User: The target is a glutaredoxin domain-containing protein from a Thermoprotei archaeon, and the binder is a 94-residue minibinder.

Target sequence: MVKNPEVYLFVEKNNNECLKAEELLRSLNIPFILIDVDKNGVRGWMLKDFGTMEVPLLATQNAVVIGLKNIENFVKNNIIKPL

Starting binder: SGLSPAERREQRIRRNQRVIRIDAAYRLADSLDADALSLVGDAAGRYIADPGRSREEAFREIEPVLKASLSPGEARRAAEEMAERADKLIREMQ

Computed backbone of the complex, before any changes:
């Protein structure tokens, strides 16, 4: 039974900051679900639901974190906390 | 904490609503446009907030949205998976 909050990372292809965000999460052994924003309606949905289409974007049940620098700060201070 | 039991329940509901909306978008991104993804997520979120409603009624409204892009069998299966996912989140609140 998984008790950890789910982590979603919204990315686009050929985007260096998205690659760095992905590598950061993998290096810290943070499990996440990768969402390709170039799929069908994802960008439009992000604009409706998050108010932004910017990537990389990290979403959890508690937070929506926009941009590589903010994601780096967030994972240092919040997601690394115990499962 | 500083939150009452009722306030903690409301916080968990809002958190689960966020999860189910993203989960719906993730699962159906290959098939649905943004408006359809929002409608599906909205229905699932409403069900999480008030599970005393009939599960059937809560998800009935998304079936036509799903059928616009999926076969009837695929639409039914997608609706059932969303409902099961929502039920799991609701059970975990308790």
């Amino acid at each position: 039974m998984v008790k950890n909050p789910e982590v979603y990372l919204f990315v686009e292809k050929n985007n260096n900051e998205c690659l760095k965000a992905e590598e950061l999460l993998r290096s810290l052994n943070i499990p996440f679900i990768l969402i390709d924003v170039d799929k069908n309606g994802v960008r439009g949905w992000m604009l409706k639901d998050f108010g932004t289409m910017e990537v990389p974007l990290l979403a959890t049940q508690n937070a929506v974190v926009i941009g590589l620098k903010n994601i780096e700060n967030f994972v240092k201070n919040n997601i690394i906390k115990p499962l | 904490s500083g939150l009452s039991p009722a306030e903690r329940r409301e916080q968990r509901i809002r958190r689960n609503q966020r999860v189910i909306r993203i989960d719906a978008a993730y699962r159906l991104a290959d098939s649905l446009d943004a408006d359809a993804l929002s409608l599906v997520g909205d229905a699932a979120g409403r069900y999480i907030a008030d599970p005393g409603r009939s599960r059937e009624e809560a998800f009935r409204e998304i079936e036509p949205v799903l059928k616009a892009s999926l076969s009837p069998g695929e639409a039914r299966r997608a609706a059932e998976e969303m409902a099961e996912r929502a039920d799991k989140l609701i059970r975990e609140m308790q």

What site does the binder cover?

Advisor: The target offers a hydrophobic patch made of strand residues Y8, F10, I33 and I35 and helix residues W45 and F50. Around it lie polar residues, including E6, K39, N40, K48, Q61 and N62. The binder meets this site mainly with helix 1, the following loop and the start of helix 2. All structures and binding effects here are computed estimates, not measurements.

User: I'll compare each mutant with the parent, meaning the best design so far. Is the I22→R mutant predicted to be the better binder?

Advisor: No, it is predicted to be far worse. In binder helix 1, I22 nestles against target Y8, F10, W45 and F50, whereas the mutant has no reliable bound arrangement. The likely reason is the cost of burying a charge among aromatic rings.

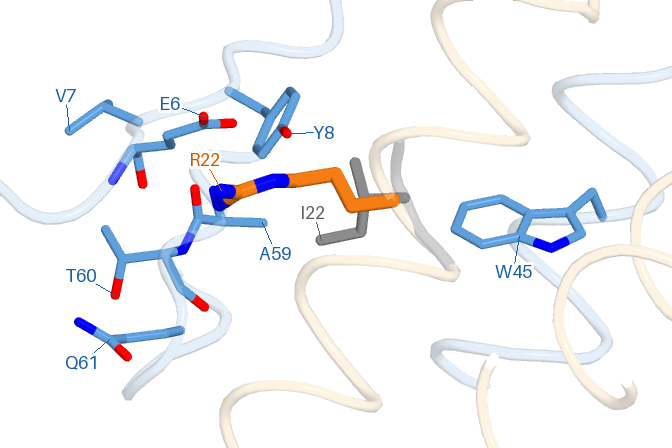
I22→R overlaid on the parent's pose, with the old side chain gray, the new one orange and target residues, including Y8, W45 and Q61, blue. Here and below, any dashes link polar atoms that lie close in one sampled model; a bond that most other predictions lack is treated as absent in the text.

User: Does S31→E weaken the interaction with the target?

Advisor: No, the predicted interaction is essentially unaffected, and the parent stays. Serine and glutamate at this loop position both just graze target N40, so the added charge seems to have little to act on.

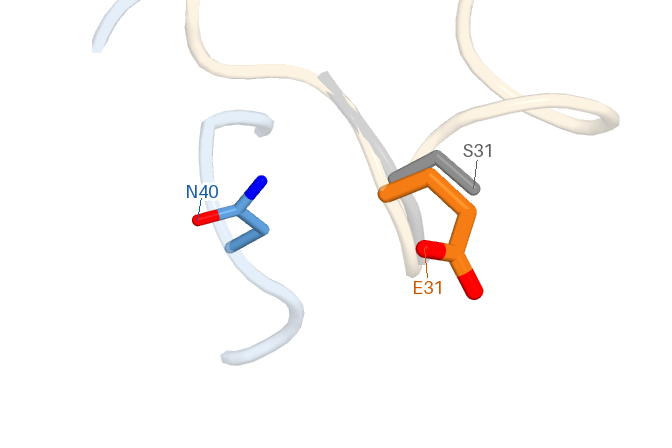
S31→E beside target N40.

User: Does R15→Q/D23→E make the binder stick better?

Advisor: Yes, predicted binding improves, and this mutant becomes the parent. Both replacements lie in helix 1. Glutamine keeps arginine's contact with target Q61 and its hydrogen bond to N62, though it no longer packs against N62. Binder D23 hardly reaches target Y8, while the longer E23 rests against it and forms a hydrogen bond, despite approaching the like charge of target E6. That extra reach may explain the gain, but neither replacement is seen alone.

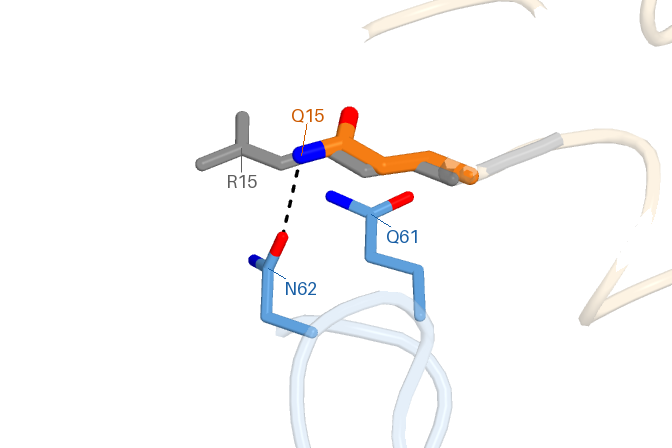
R15→Q with target Q61 and N62.

User: Is Q15→I/L32→F predicted to bind better than this new parent?

Advisor: No, it is predicted to be much worse. In the parent, Q15 hydrogen-bonds to target N62, and the backbone of loop residue L32 to target N40. The mutant cannot be placed with confidence. Isoleucine has no polar side-chain group, and phenylalanine may distort the loop, but their effects cannot be separated.

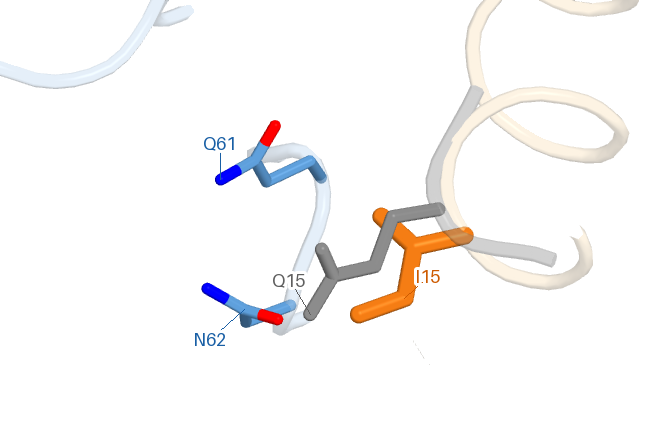
Q15→I overlaid on the parent's pose, near target Q61 and N62.

User: Does L32→F/D33→R weaken the interaction?

Advisor: Yes, it weakens the predicted interaction severely, leaving no convincing complex. The parent's loop holds target N40 through the L32 backbone, while D33 only brushes target N40 and G41. A bulky ring or the reversed charge could upset that loop. L32→F is shared with the previous mutant, which makes it a suspect without isolating it.

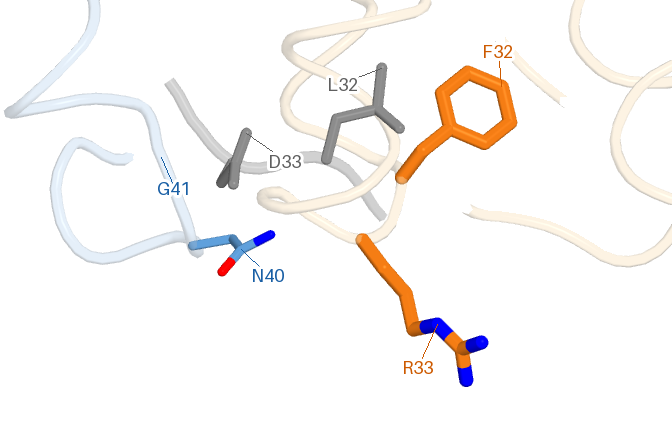
L32→F/D33→R overlaid on the parent's pose, beside target N40 and G41.

User: Does R21→L/I22→R help the binder stick?

Advisor: No, it makes predicted binding far worse, with no dependable pose. In helix 1, R21 only skims target W45 and D49, but I22 fills the aromatic patch. Arginine at 22 is enough for such a loss by itself, and a hydrophobic leucine next door does not rescue it.

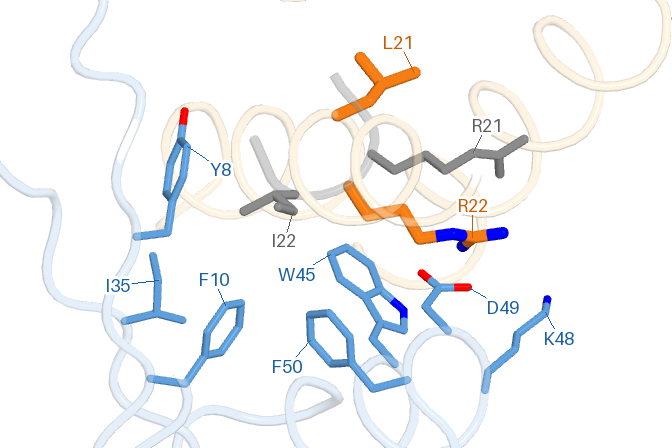
R21→L/I22→R with target Y8, F10, W45, D49 and F50.

User: Is R21→F/S38→E expected to be the better binder?

Advisor: No, it is expected to be far worse. Both positions flank target W45 lightly, with binder R21 also near target D49, and S38, in helix 2, near target K48. The mutant's placement is uncertain. The pair makes the binder more negative and adds a rigid ring, but those faint original contacts do not explain so large a loss.

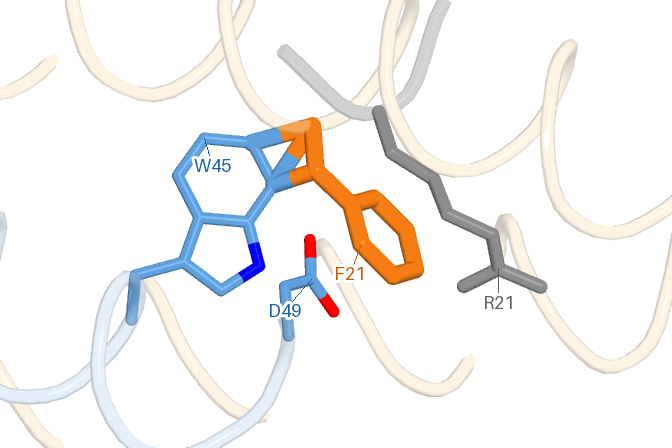
R21→F near target W45 and D49.

User: Does A29→Y/S31→L weaken the interaction?

Advisor: Yes, the modelled interaction is much weaker. In the binder loop, tyrosine keeps alanine's contact with target K39 and adds V42, while leucine loses serine's light touch on target N40. Binder D30 loses its packing and salt bridge with target K39. Farther away, binder R18 shifts from target Q61 to V64, and binder N16 gains a hydrogen bond to Q61. The larger loop residues seem to shift the interface, at a cost the new contacts do not repay.

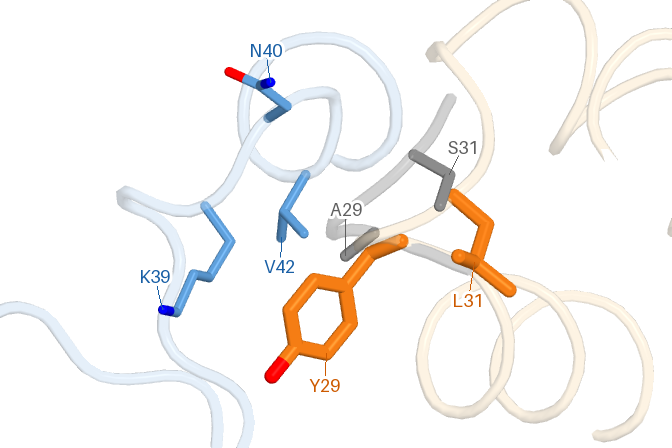
A29→Y/S31→L with target K39, N40 and V42.

User: Does R18→N make the binder hold on better?

Advisor: No, predicted binding is far worse. In helix 1, R18 lies against target Q61 and hydrogen-bonds to its backbone. The shorter asparagine keeps such a bond but loses the packing, suggesting that side-chain contact matters here and a hydrogen bond alone is not enough.

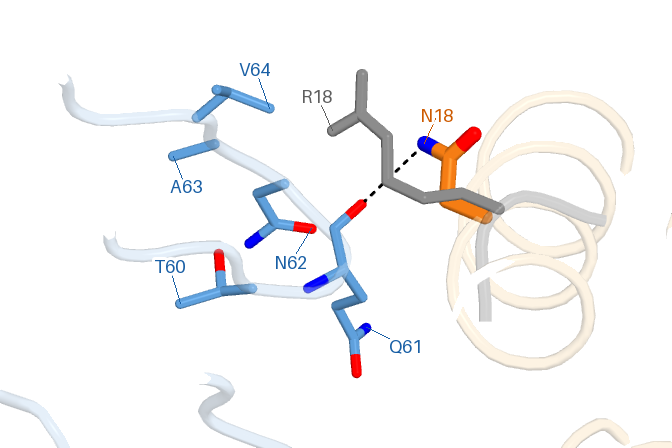
R18→N beside the target stretch from T60 to V64.

User: Is Q15→N/E23→W predicted to be the better binder?

Advisor: No, it is predicted to be comparable, so the parent stays. Binder N15 still touches target Q61 but lacks the hydrogen bond to N62. Binder W23 barely meets target Y8, giving up glutamate's hydrogen bond and packing, but it also removes a negative charge near target E6. Those losses and that relief may offset each other.

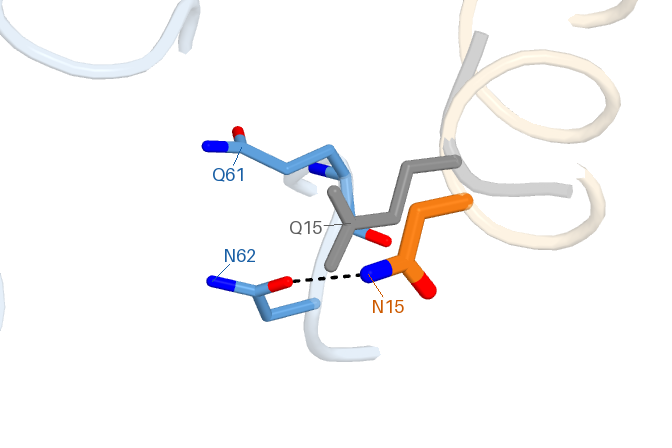
Q15→N with target Q61 and N62.

User: Does L32→N weaken the interaction?

Advisor: Yes, the prediction is a large loss, with no well-defined binding pose. Binder L32 bonds to target N40 through its backbone, which asparagine could also do, so the contact alone does not explain this. Leucine's hydrophobic side chain may instead hold the loop in the shape that presents that backbone.

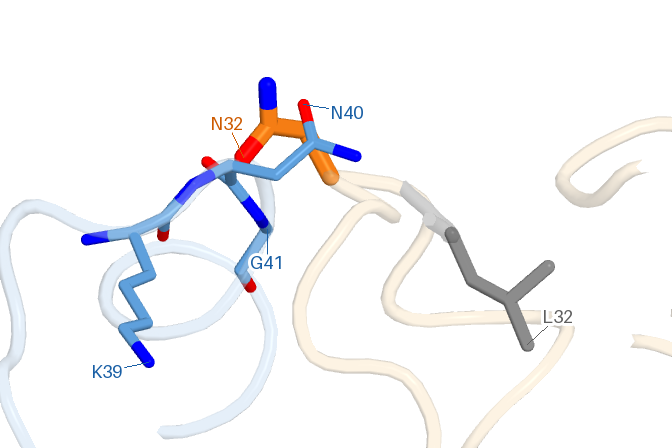
L32→N overlaid on the parent's pose, near target K39, N40 and G41.

User: Does E23→N make the binder stick better?

Advisor: No, it makes predicted binding worse. Asparagine keeps the hydrogen bond to target Y8 and removes the like charge near E6, but no longer packs against Y8. Like the original aspartate, it may be too short. Packing cannot be the whole story, though, since the mutant carrying W23 also loses it and holds level.

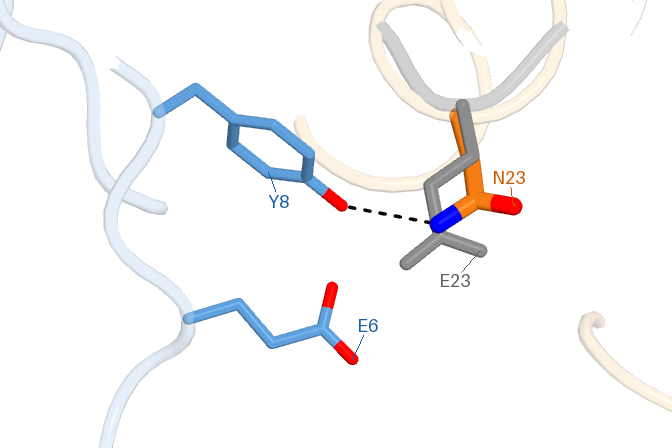
E23→N with target E6 and Y8.

User: Is the A25→V mutant predicted to be the better binder?

Advisor: Yes, it is predicted to be better, and it becomes the parent. In helix 1, A25 touches target W45, while valine reaches both W45 and V42. Its two extra methyl groups plausibly fill spare hydrophobic space, outweighing the contact that binder I22 loses with W45 in this model.

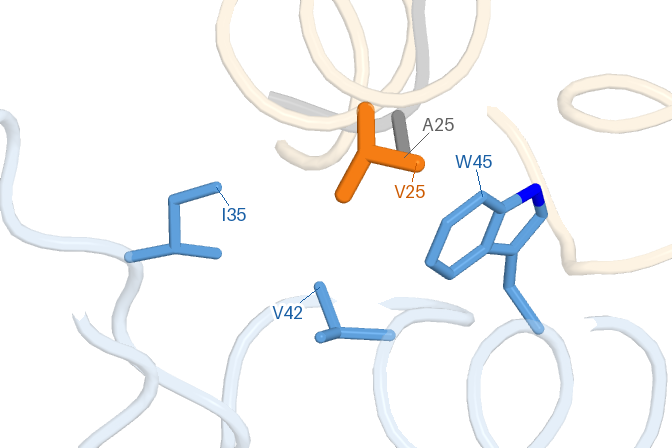
A25→V among target I35, V42 and W45.

User: Does L32→K/A34→G weaken the interaction?

Advisor: Yes, predicted binding falls sharply, and no trustworthy pose remains. The parent's L32 backbone bonds to target N40, and A34, at the start of helix 2, sits against target G44 and W45. Lysine puts a charge at an already sensitive loop position, while glycine removes a packing methyl group and can loosen a helix. Either could contribute.

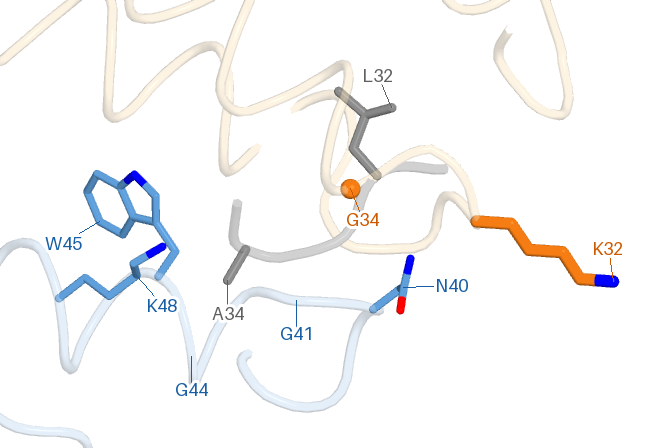
L32→K/A34→G overlaid on the parent's pose, with target N40, G44 and W45.

User: Does V19→I/E61→D improve the binder's grip?

Advisor: No, predicted binding stays roughly where it is, and neither replacement is kept. In helix 1, isoleucine retains valine's contact with target Q61 and adds E6, but a salt bridge from binder R21 to target D49 disappears, perhaps cancelling the gain. The binder's own position 61, in helix 3, makes no lasting target contact with either side chain.

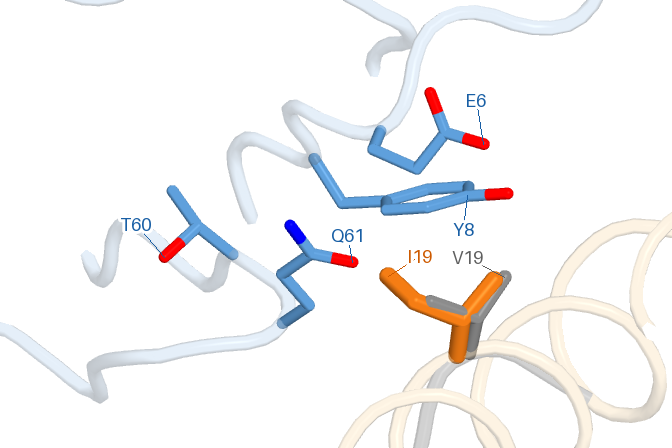
V19→I with target E6, Y8, T60 and Q61.

User: Is R18→V/S38→L expected to be the better binder?

Advisor: No, it is expected to be comparable, and the parent stays. Valine preserves arginine's packing against target Q61, which asparagine at 18 does not. Leucine at 38 turns serine's glancing touch on target W45 and K48 into closer packing. Both replacements may be neutral, or a gain at one may hide a loss at the other.

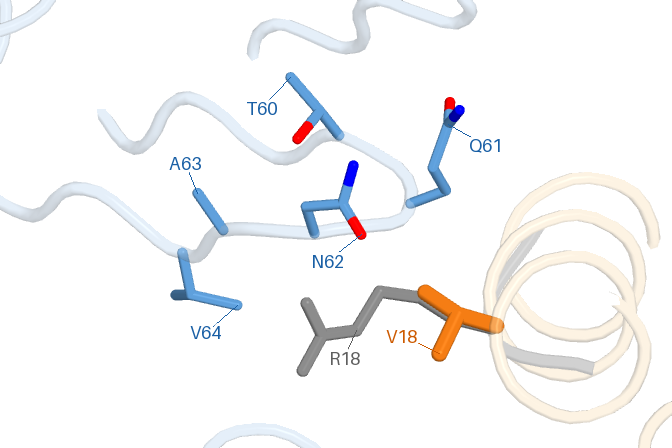
R18→V beside target residues T60 to V64.

User: Does L32→E/D35→F weaken the interaction?

Advisor: Yes, it greatly weakens the computed interaction. The backbone hydrogen bond from binder position 32 to target N40 fades to a faint contact. In helix 2, F35 loses aspartate's salt bridge to target K48 and finds no steady partner. Binder R18 also lets go of target Q61, and binder A34 of target G44.

There are compensations: binder D42 pairs with target K48, binder N16 bonds to target Q61, binder I22 regains target W45, and binder E23 is no longer close to target E6. They apparently cannot make up for the disruption around the loop.

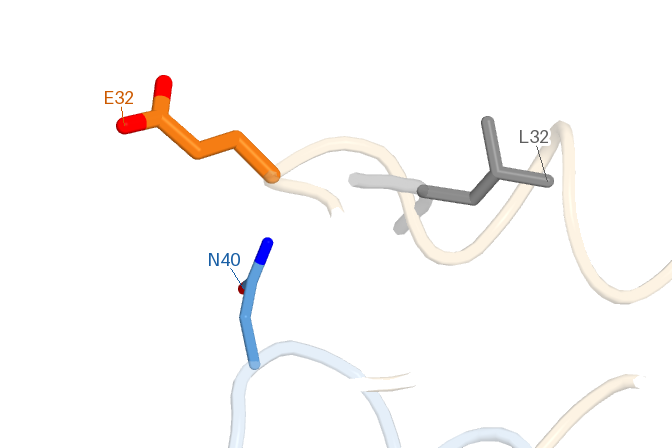
L32→E near target N40, with the parent overlaid on the mutant's pose.

User: Does Q15→A make the binder stick better?

Advisor: No, predicted binding is about the same, so Q15 stays. Alanine still touches target Q61 but cannot hydrogen-bond to N62 through its side chain. That bond therefore looks dispensable, in agreement with the mutant carrying N15.

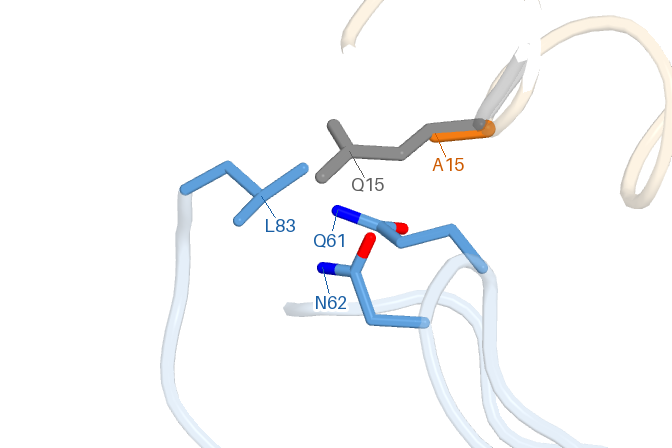
Q15→A with target Q61, N62 and L83.

User: Is A83→V/E92→R predicted to be the better binder?

Advisor: Yes, it is predicted to be better, and both helix 4 replacements are kept. Position 83 has no steady target contact before or after. At 92, reversing the charge trades a salt bridge with target K3 for one with target E6, and binder E23 no longer sits close to E6. Better charge matching is a plausible cause, although V83 could contribute from within the binder.

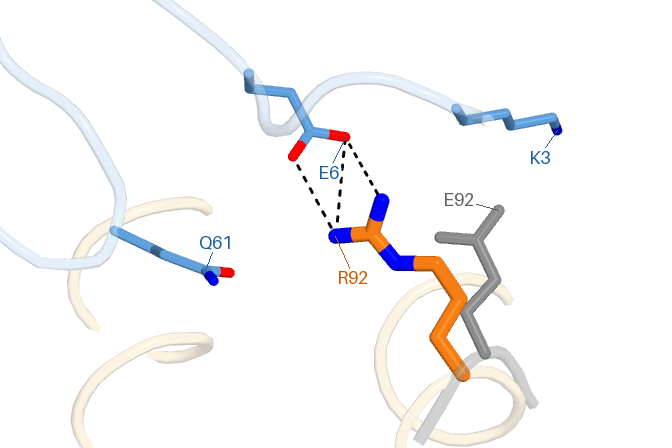
E92→R with target K3, E6 and Q61.

User: Which design is best overall?

Advisor: It is the one carrying R15→Q/D23→E/A25→V/A83→V/E92→R. It is predicted to bind far better than the start, and its interface is modelled with confidence.

Final binder: SGLSPAERREQRIRQNQRVIRIEAVYRLADSLDADALSLVGDAAGRYIADPGRSREEAFREIEPVLKASLSPGEARRAAEEMVERADKLIRRMQ

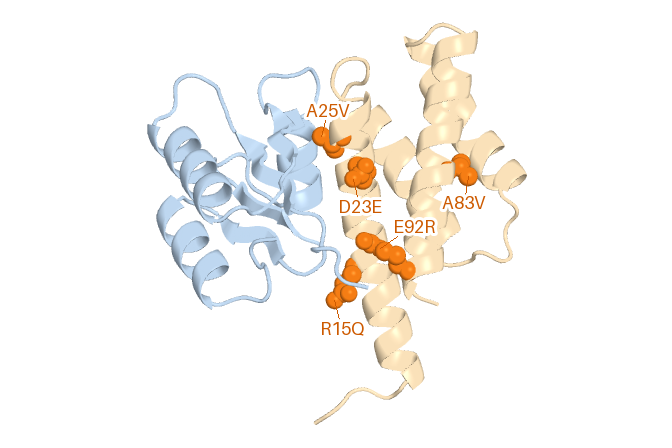
The whole final complex, with the target pale blue, the binder pale orange and side chains that differ from the start as orange spheres.

User: What does this target want from a binder?

Advisor: The predictions favor a hydrophobic center, with binder I22 against target Y8, F10, W45 and F50, and valine rather than alanine at 25 against target V42 and W45. Binder Y26 covers target I33 and I35, and binder A34 and L37 flank W45, though none of these three is varied alone.

Around that center, they favor a side chain at 18 that packs against target Q61, and glutamate over asparagine at 23, next to target Y8. The best design also matches charges at the rim: binder D30 and D35 meet target K39 and K48, binder R21 meets target D49, and binder R85 and R92 meet target E6. The binder tolerates alanine at 15 and glutamate at 31.

The predictions argue most directly against arginine at 22 and asparagine at 18 or 32, and they disfavor the pairs A29→Y/S31→L and R21→F/S38→E. They favor keeping leucine at 32, since every mutant that replaces it is predicted to bind far worse, even though its side chain does not appear to pack against the target.